Target: a DUF4358 domain-containing protein from Bacillota.

Target sequence: MFRRILYFSVLCFLILSGCTKTTVELPAPDILYSDVAEAAMLSEMIELTSEELQNLVGIDPEDYVEFAAYQAGWGTSADEIIIIQAVDSSKAHDIEAKLKERVEHKRKSAESYLTENLPIIDAAIVRCDGNTVSMLITENIDAANSVYEKFYK

Starting binder sequence: MSEELKERVFARANQLFDQLFFVVEKGEMTAEVFAKILEDFLNDPFMQNPKNKPFKEFLKDRLSRMTPAEYRNEETLRALLDEFIEFVESQD

Co-folded model of the target and the binder:
């Protein structure tokens, strides 16, 4: 559980120094994707294979335990969801950087021939929750991102 | 060739042609835009799979040889898509 209110009295609690870290346990990527897809009302998504994911973002299959990766079936849609459970926190950080690079690559293509997608791509979220790294690109970004809130309470 | 592979090939071709039709309909198809769409397609992770080389080469050959009058014309692009569908369906 994250506590934002502590800072008004925090100076008295600096002696707590060993502040507990909240451990986040997210469901497996395929389950998390299903929740995101339902919340964001995604339709006609195409699932990527492990080989396709590696070719798309350069992530070594040995760096993750499980993944769910989906792209829009319509060539003009920006919808793209990639959720990866890394083997450890170091690989999660590396994966997060690669997913941010994917967002930028997508933005450069859209600047060339799909400028209508730029607001959606600019609002994209790449987040890291424990060892789970998620790239969320969807018109319904707030709904997609809200799925993650239930795992922090 | 399995029916599952053909379905994935068709899905990727439809994505490409969705983009081509969209840009033509907007009147924004320049040589630079067309080249970029083709480049992004040829680098598509699905098309990088060696199993898909015949499909990638078919579309690469046909698209690379199109004149501006051809790739700015929706009917010409649709005819190519139809030809590609027939090509894929003829594969074992």
């Amino acid at each position: 559980m994250f506590r934002r209110i502590l800072y008004f009295s925090v100076l008295c609690f600096l002696i707590l120094s060993g502040c507990t870290k909240t451990t986040v346990e997210l469901p497996a990527p395929d389950i998390l994707y299903s929740d995101v897809a339902e919340a964001a009302m995604l339709s006609e998504m195409i699932e990527l294979t492990s080989e396709e994911l590696q070719n798309l973002v350069g992530i070594d299959p040995e760096d993750y335990v499980e993944f769910a990766a989906y792209q829009a079936g319509w060539g003009t849609s920006a919808d793209e969801i990639i959720i990866i459970q890394a083997v450890d926190s170091s690989k999660a950080h590396d994966i997060e950087a690669k997913l941010k690079e994917r967002v930028e690559h997508k933005r450069k293509s859209a600047e060339s021939y799909l400028t209508e997608n730029l607001p959606i791509i600019d609002a994209a979220i790449v987040r890291c929750d424990g060892n789970t790294v998620s790239m969320l690109i969807t018109e319904n970004i707030d709904a997609a991102n809200s799925v993650y809130e239930k795992f922090y309470k | 060739m399995s029916e599952e592979l053909k379905e994935r090939v068709f899905a990727r071709a439809n994505q490409l042609f969705d983009q081509l039709f969209f840009v033509v309909e907007k009147g924004e198809m320049t040589a630079e835009v067309f080249a970029k769409i083709l480049e992004d397609f040829l680098n598509d992770p699905f098309m990088q799979n060696p199993k898909n080389k015949p499909f990638k080469e078919f579309l690469k050959d046909r698209l690379s040889r199109m004149t501006p009058a051809e790739y700015r014309n929706e009917e010409t692009l649709r005819a190519l898509l139809d030809e590609f569908i027939e090509f894929v369906e003829s594969q074992d």

All structures and binding outcomes here are computed rather than measured.

## Variant 1

Problem: Is there any binding benefit from Arg12Lys/Ile37Val, in binder helices 1 and 2?

Solution: None; the pair is a large predicted liability, so the starting design stays the reference. Binder Arg12 forms a salt bridge with target Glu52 and a hydrogen bond with Gln71, whereas lysine rests against target Ile46. The smaller Val37 loses target Tyr113. The binder shifts, and its Gln15 and Gln19 leave target Gly75.

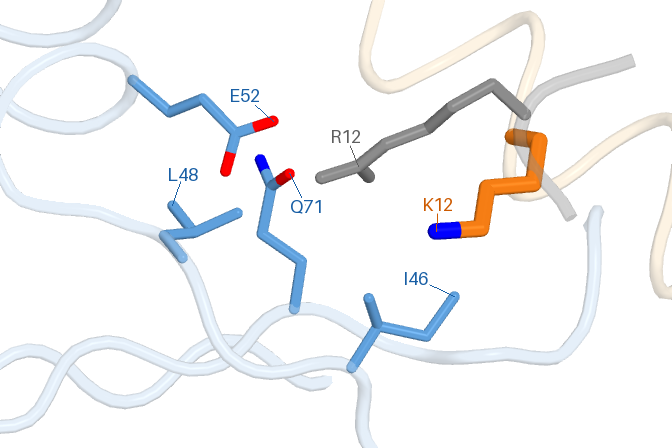
Arg12Lys, old side chain gray and new orange, with target Ile46, Glu52 and Gln71 in blue. Dashes in these pictures mark polar contacts in a single prediction; the discussion ignores those that don't recur across predictions.

## Variant 2

Problem: Make a call on Arg8Gln/Lys36Ile, in helices 1 and 2: keep, cut, or indifferent?

Solution: Cut; predicted binding worsens. Neutral Gln8 gives up arginine's salt bridge to target Glu52 and its hydrogen bond to the Glu47 backbone. Binder Ile36 keeps target Tyr113 and adds Ser112, apparently too little compensation.

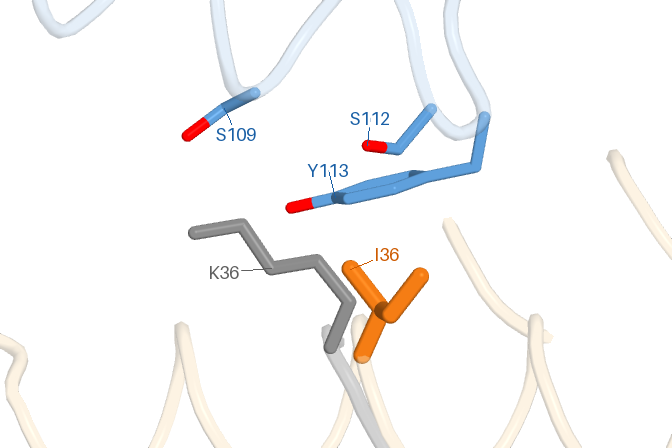
Lys36Ile with target Ser109, Ser112 and Tyr113.

## Variant 3

Problem: Can Phe22Tyr/Glu28Arg/Asn49Gln, in helix 1 and two loop positions, be regarded as beneficial for engaging the target?

Solution: Yes, it is predicted to be beneficial, and it becomes the reference. Binder Tyr22 still lies against target Thr76 and Leu114 and adds a hydrogen bond to Glu116. Binder Arg28 takes over from Lys26 as that glutamate's salt-bridge partner, while Gln49 loses the hydrogen bond to target Glu51. Better pairing with Glu116 plausibly helps, though no change is tested alone.

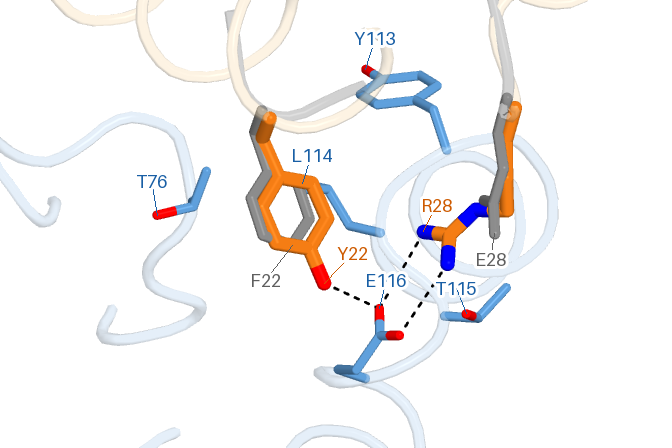
Phe22Tyr/Glu28Arg with target Thr76, Leu114 and Glu116.

## Variant 4

Problem: Does Gln15Tyr/Asp40Phe, in helices 1 and 2, bring any binding benefit?

Solution: None; modelled binding falls sharply. Binder Gln15 loses its hydrogen bond to the target's Ala72 backbone, and Asp40 loses those to target Ser109 and Tyr113. Both new rings find surface to lean on, which suggests that bulk is a poor substitute for these polar contacts.

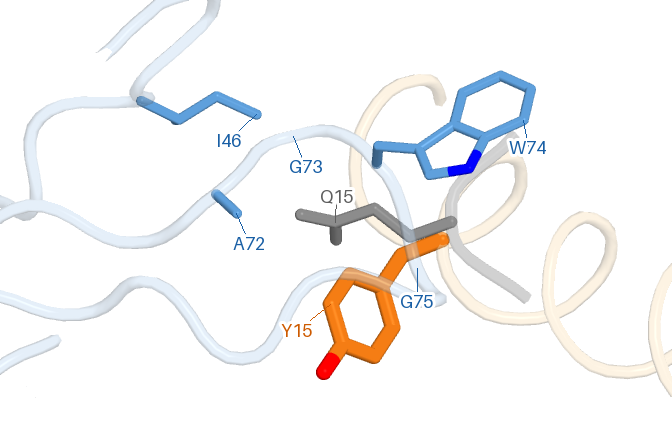
Gln15Tyr with target Ala72, Trp74 and Gly75.

## Variant 5

Problem: Keep, cut, or indifferent for Arg12His/Gln15Asn, both in helix 1?

Solution: Cut; computed binding worsens. Binder Arg12 only grazes the target in this reference, and histidine retains just a light touch on target Ile46. The shorter Asn15 bonds to the target backbone at Trp74 and Gly75 instead of Ala72. Less positive charge near target Glu52 may contribute.

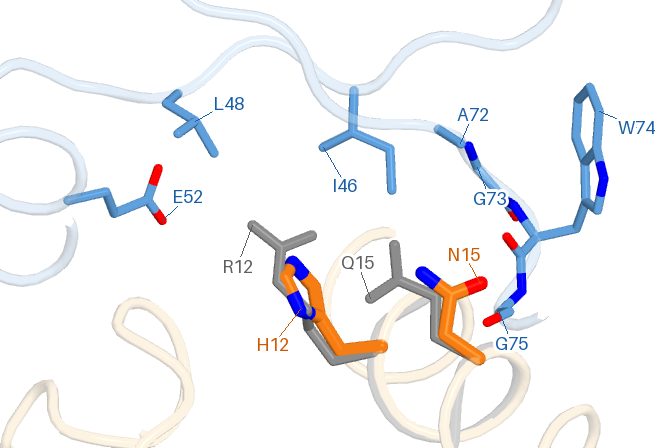
Arg12His/Gln15Asn with target Ile46, Glu52, Ala72, Trp74 and Gly75.

## Variant 6

Problem: Can Arg12Val/Asp40Met, in helices 1 and 2, be considered beneficial?

Solution: No, it is strongly detrimental in the prediction. The binder docks differently, with Val12 against target Trp74 and Met40 against target Leu56 and Trp74. Methionine cannot reproduce aspartate's hydrogen bonds to target Ser109 and Tyr113, which may help hold the original orientation.

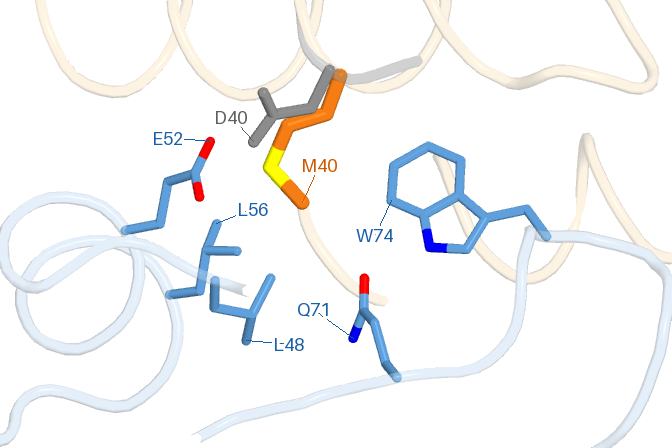
Asp40Met, with the old binder laid onto the new pose, and target Leu56 and Trp74.

## Variant 7

Problem: Any binding benefit from Arg28Met/Val33Gly/Phe46Tyr, in helix 2 and its flanking loops?

Solution: None; it is a major predicted liability. Binder Met28 forfeits the salt bridge to target Glu116, although binder Lys26 resumes one. Contacts at positions 33 and 46 hardly alter, but glycine may destabilize helix 2.

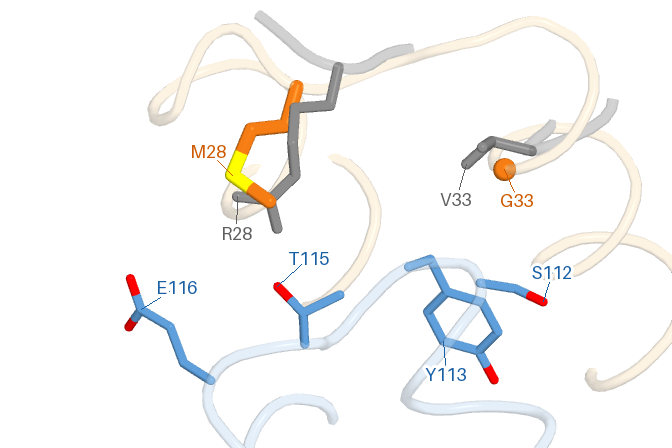
Arg28Met/Val33Gly with target Tyr113, Thr115 and Glu116.

## Variant 8

Problem: What is the call on Arg8Lys/Asp18Ile/Val33Tyr, across helices 1 and 2: keep, cut, or indifferent?

Solution: Cut; predicted binding is far worse. The binder cannot be placed reliably, so its new contacts are unknown. In the reference, Arg8 pairs with target Glu52, Val33 skims target Tyr113, and Asp18 hydrogen-bonds to the target's Gly75 backbone, which an isoleucine side chain cannot do.

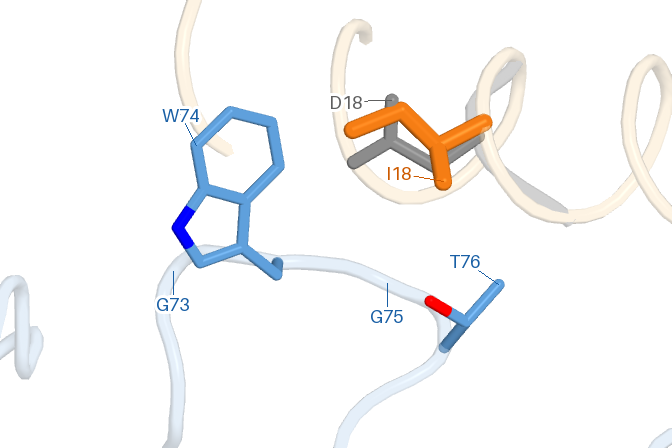
Asp18Ile, laid onto the reference pose, with target Trp74 and Gly75.

## Variant 9

Problem: Is Asp18Ser/Tyr22Glu/Val23Ile, all in helix 1, beneficial for engagement?

Solution: No, it is computed to be highly detrimental. Binder Ser18 preserves the bond to target Gly75, and Ile23 still meets target Tyr113. Binder Glu22 bonds to target Thr76 but abandons Leu114 and Glu116. Replacing a ring with an acid near that glutamate is a likely cost.

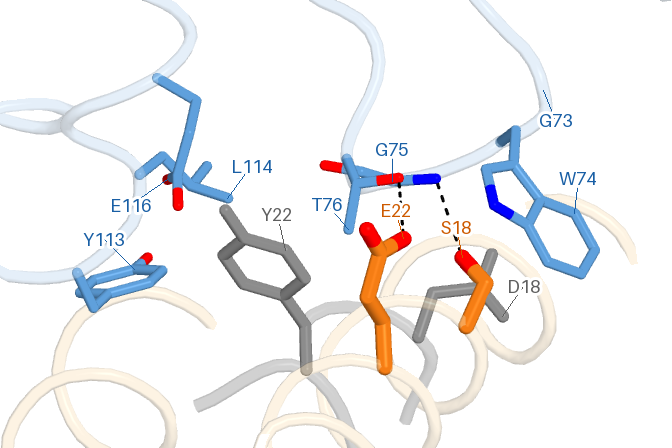
Asp18Ser/Tyr22Glu with target Gly75, Thr76, Leu114 and Glu116.

## Variant 10

Problem: Does binding gain anything from Gln15Phe/Gln19Trp, in helix 1?

Solution: Nothing; the predicted loss is large. Binder Trp19 keeps the hydrogen bond to the target's Gly75 backbone and also reaches Leu114. Binder Phe15, however, cannot bond to target Ala72. Tyrosine and asparagine also lose that bond, which suggests it matters.

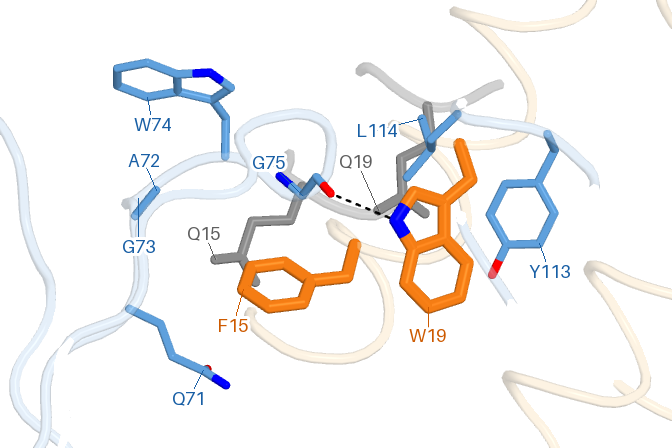
Gln15Phe/Gln19Trp with target Ala72, Gly75, Tyr113 and Leu114.

## Variant 11

Problem: Keep, cut, or indifferent for Tyr22His/Asp40Glu/Phe46Glu, in helix 1, helix 2 and the following loop?

Solution: Cut; modelled binding worsens greatly. Binder His22 holds target Glu116 but loses Leu114. The longer Glu40 drops the hydrogen bonds to target Ser109 and Tyr113 despite keeping the charge. Where binder Phe46 lies against target Glu52, glutamate brings a like charge that probably repels.

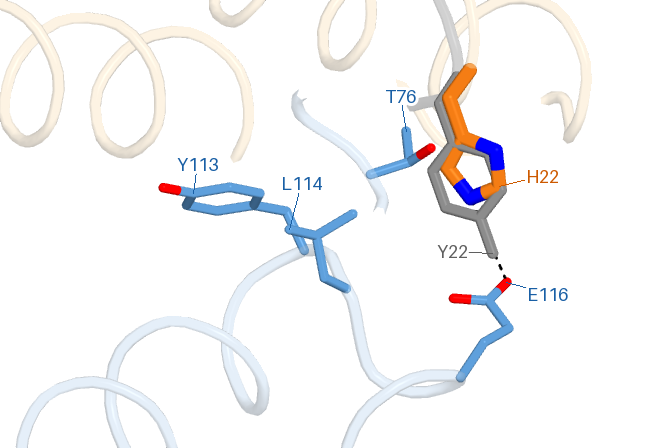
Tyr22His with target Thr76, Leu114 and Glu116.

## Variant 12

Problem: Can Tyr22His/Lys36Ala/Gln48Ser, in helix 1, helix 2 and a loop, count as beneficial?

Solution: No, it is predicted to be about neutral, and the reference stays. Binder His22 again keeps target Glu116, Ala36 still touches target Tyr113, and position 48 has no lasting contact either way. This hints that the previous variant's loss owes more to its two glutamates than to histidine.

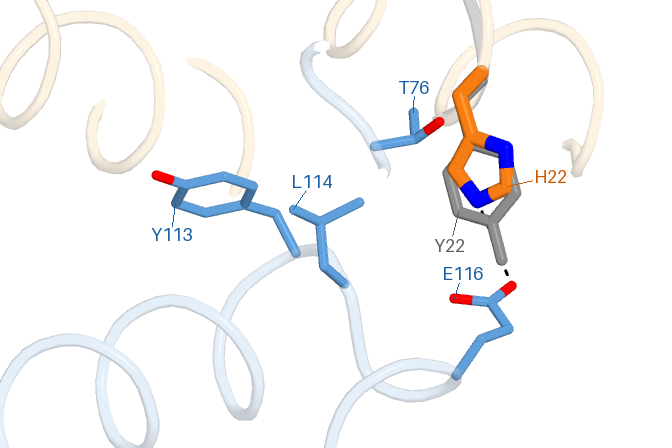
Tyr22His with target Thr76, Tyr113, Leu114 and Glu116.

## Variant 13

Problem: Any benefit from Arg12Asn/Gln15Glu/Ile37Leu, in helices 1 and 2?

Solution: None; it is a severe computed liability. No dependable docking emerges, so new contacts cannot explain it. The changes make the binder more negative opposite an acidic surface, and replace its partners for target Ala72 (Gln15) and Tyr113 (Ile37). Any of these could matter.

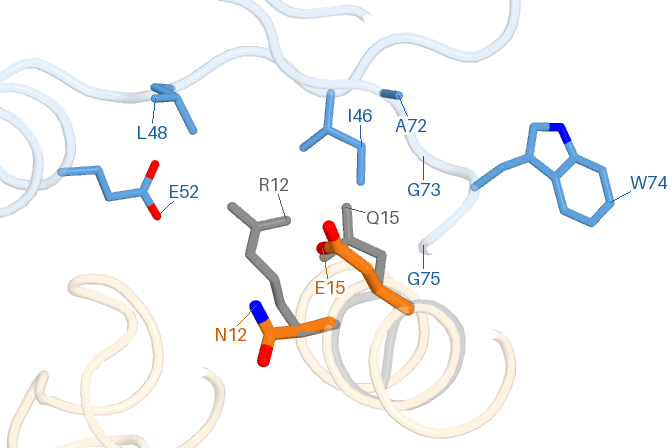
Arg12Asn/Gln15Glu, laid onto the reference pose, with target Ile46, Glu52 and Ala72.

## Variant 14

Problem: Make a call on Lys36Ala/Leu42Ala, both in helix 2: keep, cut, or indifferent?

Solution: Keep; predicted binding improves, and this becomes the reference. Binder Ala36 retains lysine's contact with target Tyr113, Val33 settles against the same residue, and binder Pro45 gains a backbone hydrogen bond to target Asn55. Position 42 makes no stable contact before or after. The smaller side chains may let the helix seat better, but neither change is isolated.

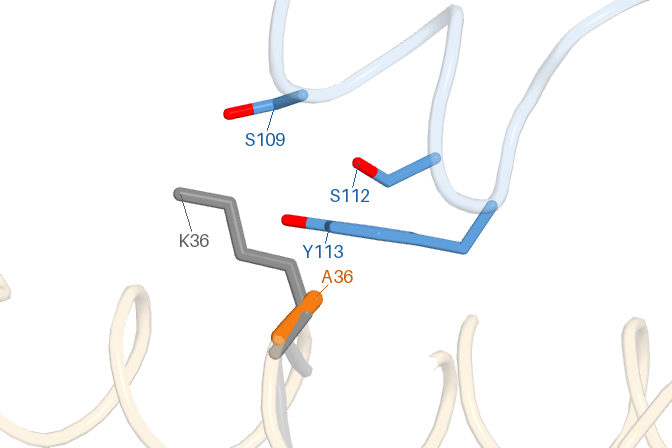
Lys36Ala with target Ser109, Ser112 and Tyr113.

## Variant 15

Problem: Can Arg8Lys/Arg28Ala, in helix 1 and the following loop, be regarded as beneficial?

Solution: No, it is predicted to be very detrimental, and the binder's placement becomes uncertain. Binder Ala28 cannot form the salt bridge to target Glu116, and Lys8 may imitate arginine poorly at target Glu52.

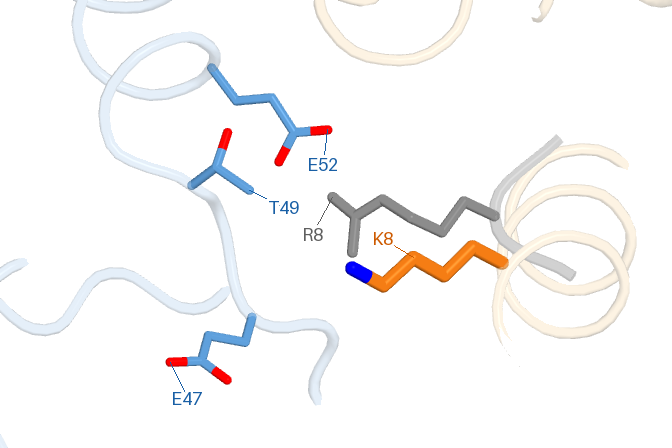
Arg8Lys with target Glu47, Thr49 and Glu52.

## What the target wants

The best design carries Phe22Tyr/Glu28Arg/Lys36Ala/Leu42Ala/Asn49Gln, from variants 3 and 14, and is predicted to bind better than the start.

Final binder sequence: MSEELKERVFARANQLFDQLFYVVEKGRMTAEVFAAILEDFANDPFMQQPKNKPFKEFLKDRLSRMTPAEYRNEETLRALLDEFIEFVESQD

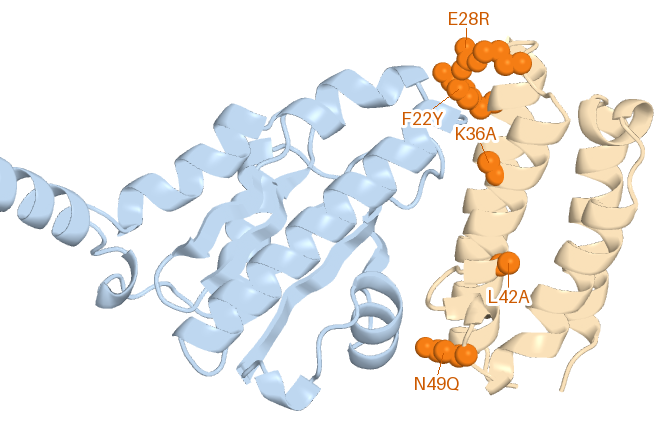
The final complex, target pale blue and binder pale orange, with side chains that differ from the start as orange spheres.

Because changes always come in groups, preferences at single positions are inferences. The predictions favor binder arginines at 8 and 28, facing target Glu52 and Glu116, and at 12, facing target Gln71. Along the target backbone from Ala72 to Gly75, they favor hydrogen bonds from binder Gln15, Asp18 and Gln19. Binder position 22 suits a ring that can also bond to target Glu116.

Around target Tyr113, the predictions favor compact nonpolar side chains at binder positions 23, 33, 36 and 37, with Asp40 supplying hydrogen bonds. Binder Pro45 and Phe46 cover the target helix bearing Glu52.

They disfavor replacing the three arginines, Gln15 or Asp40, even with similar residues. Acids at binder positions 22 or 46 and glycine within helix 2 also look best avoided.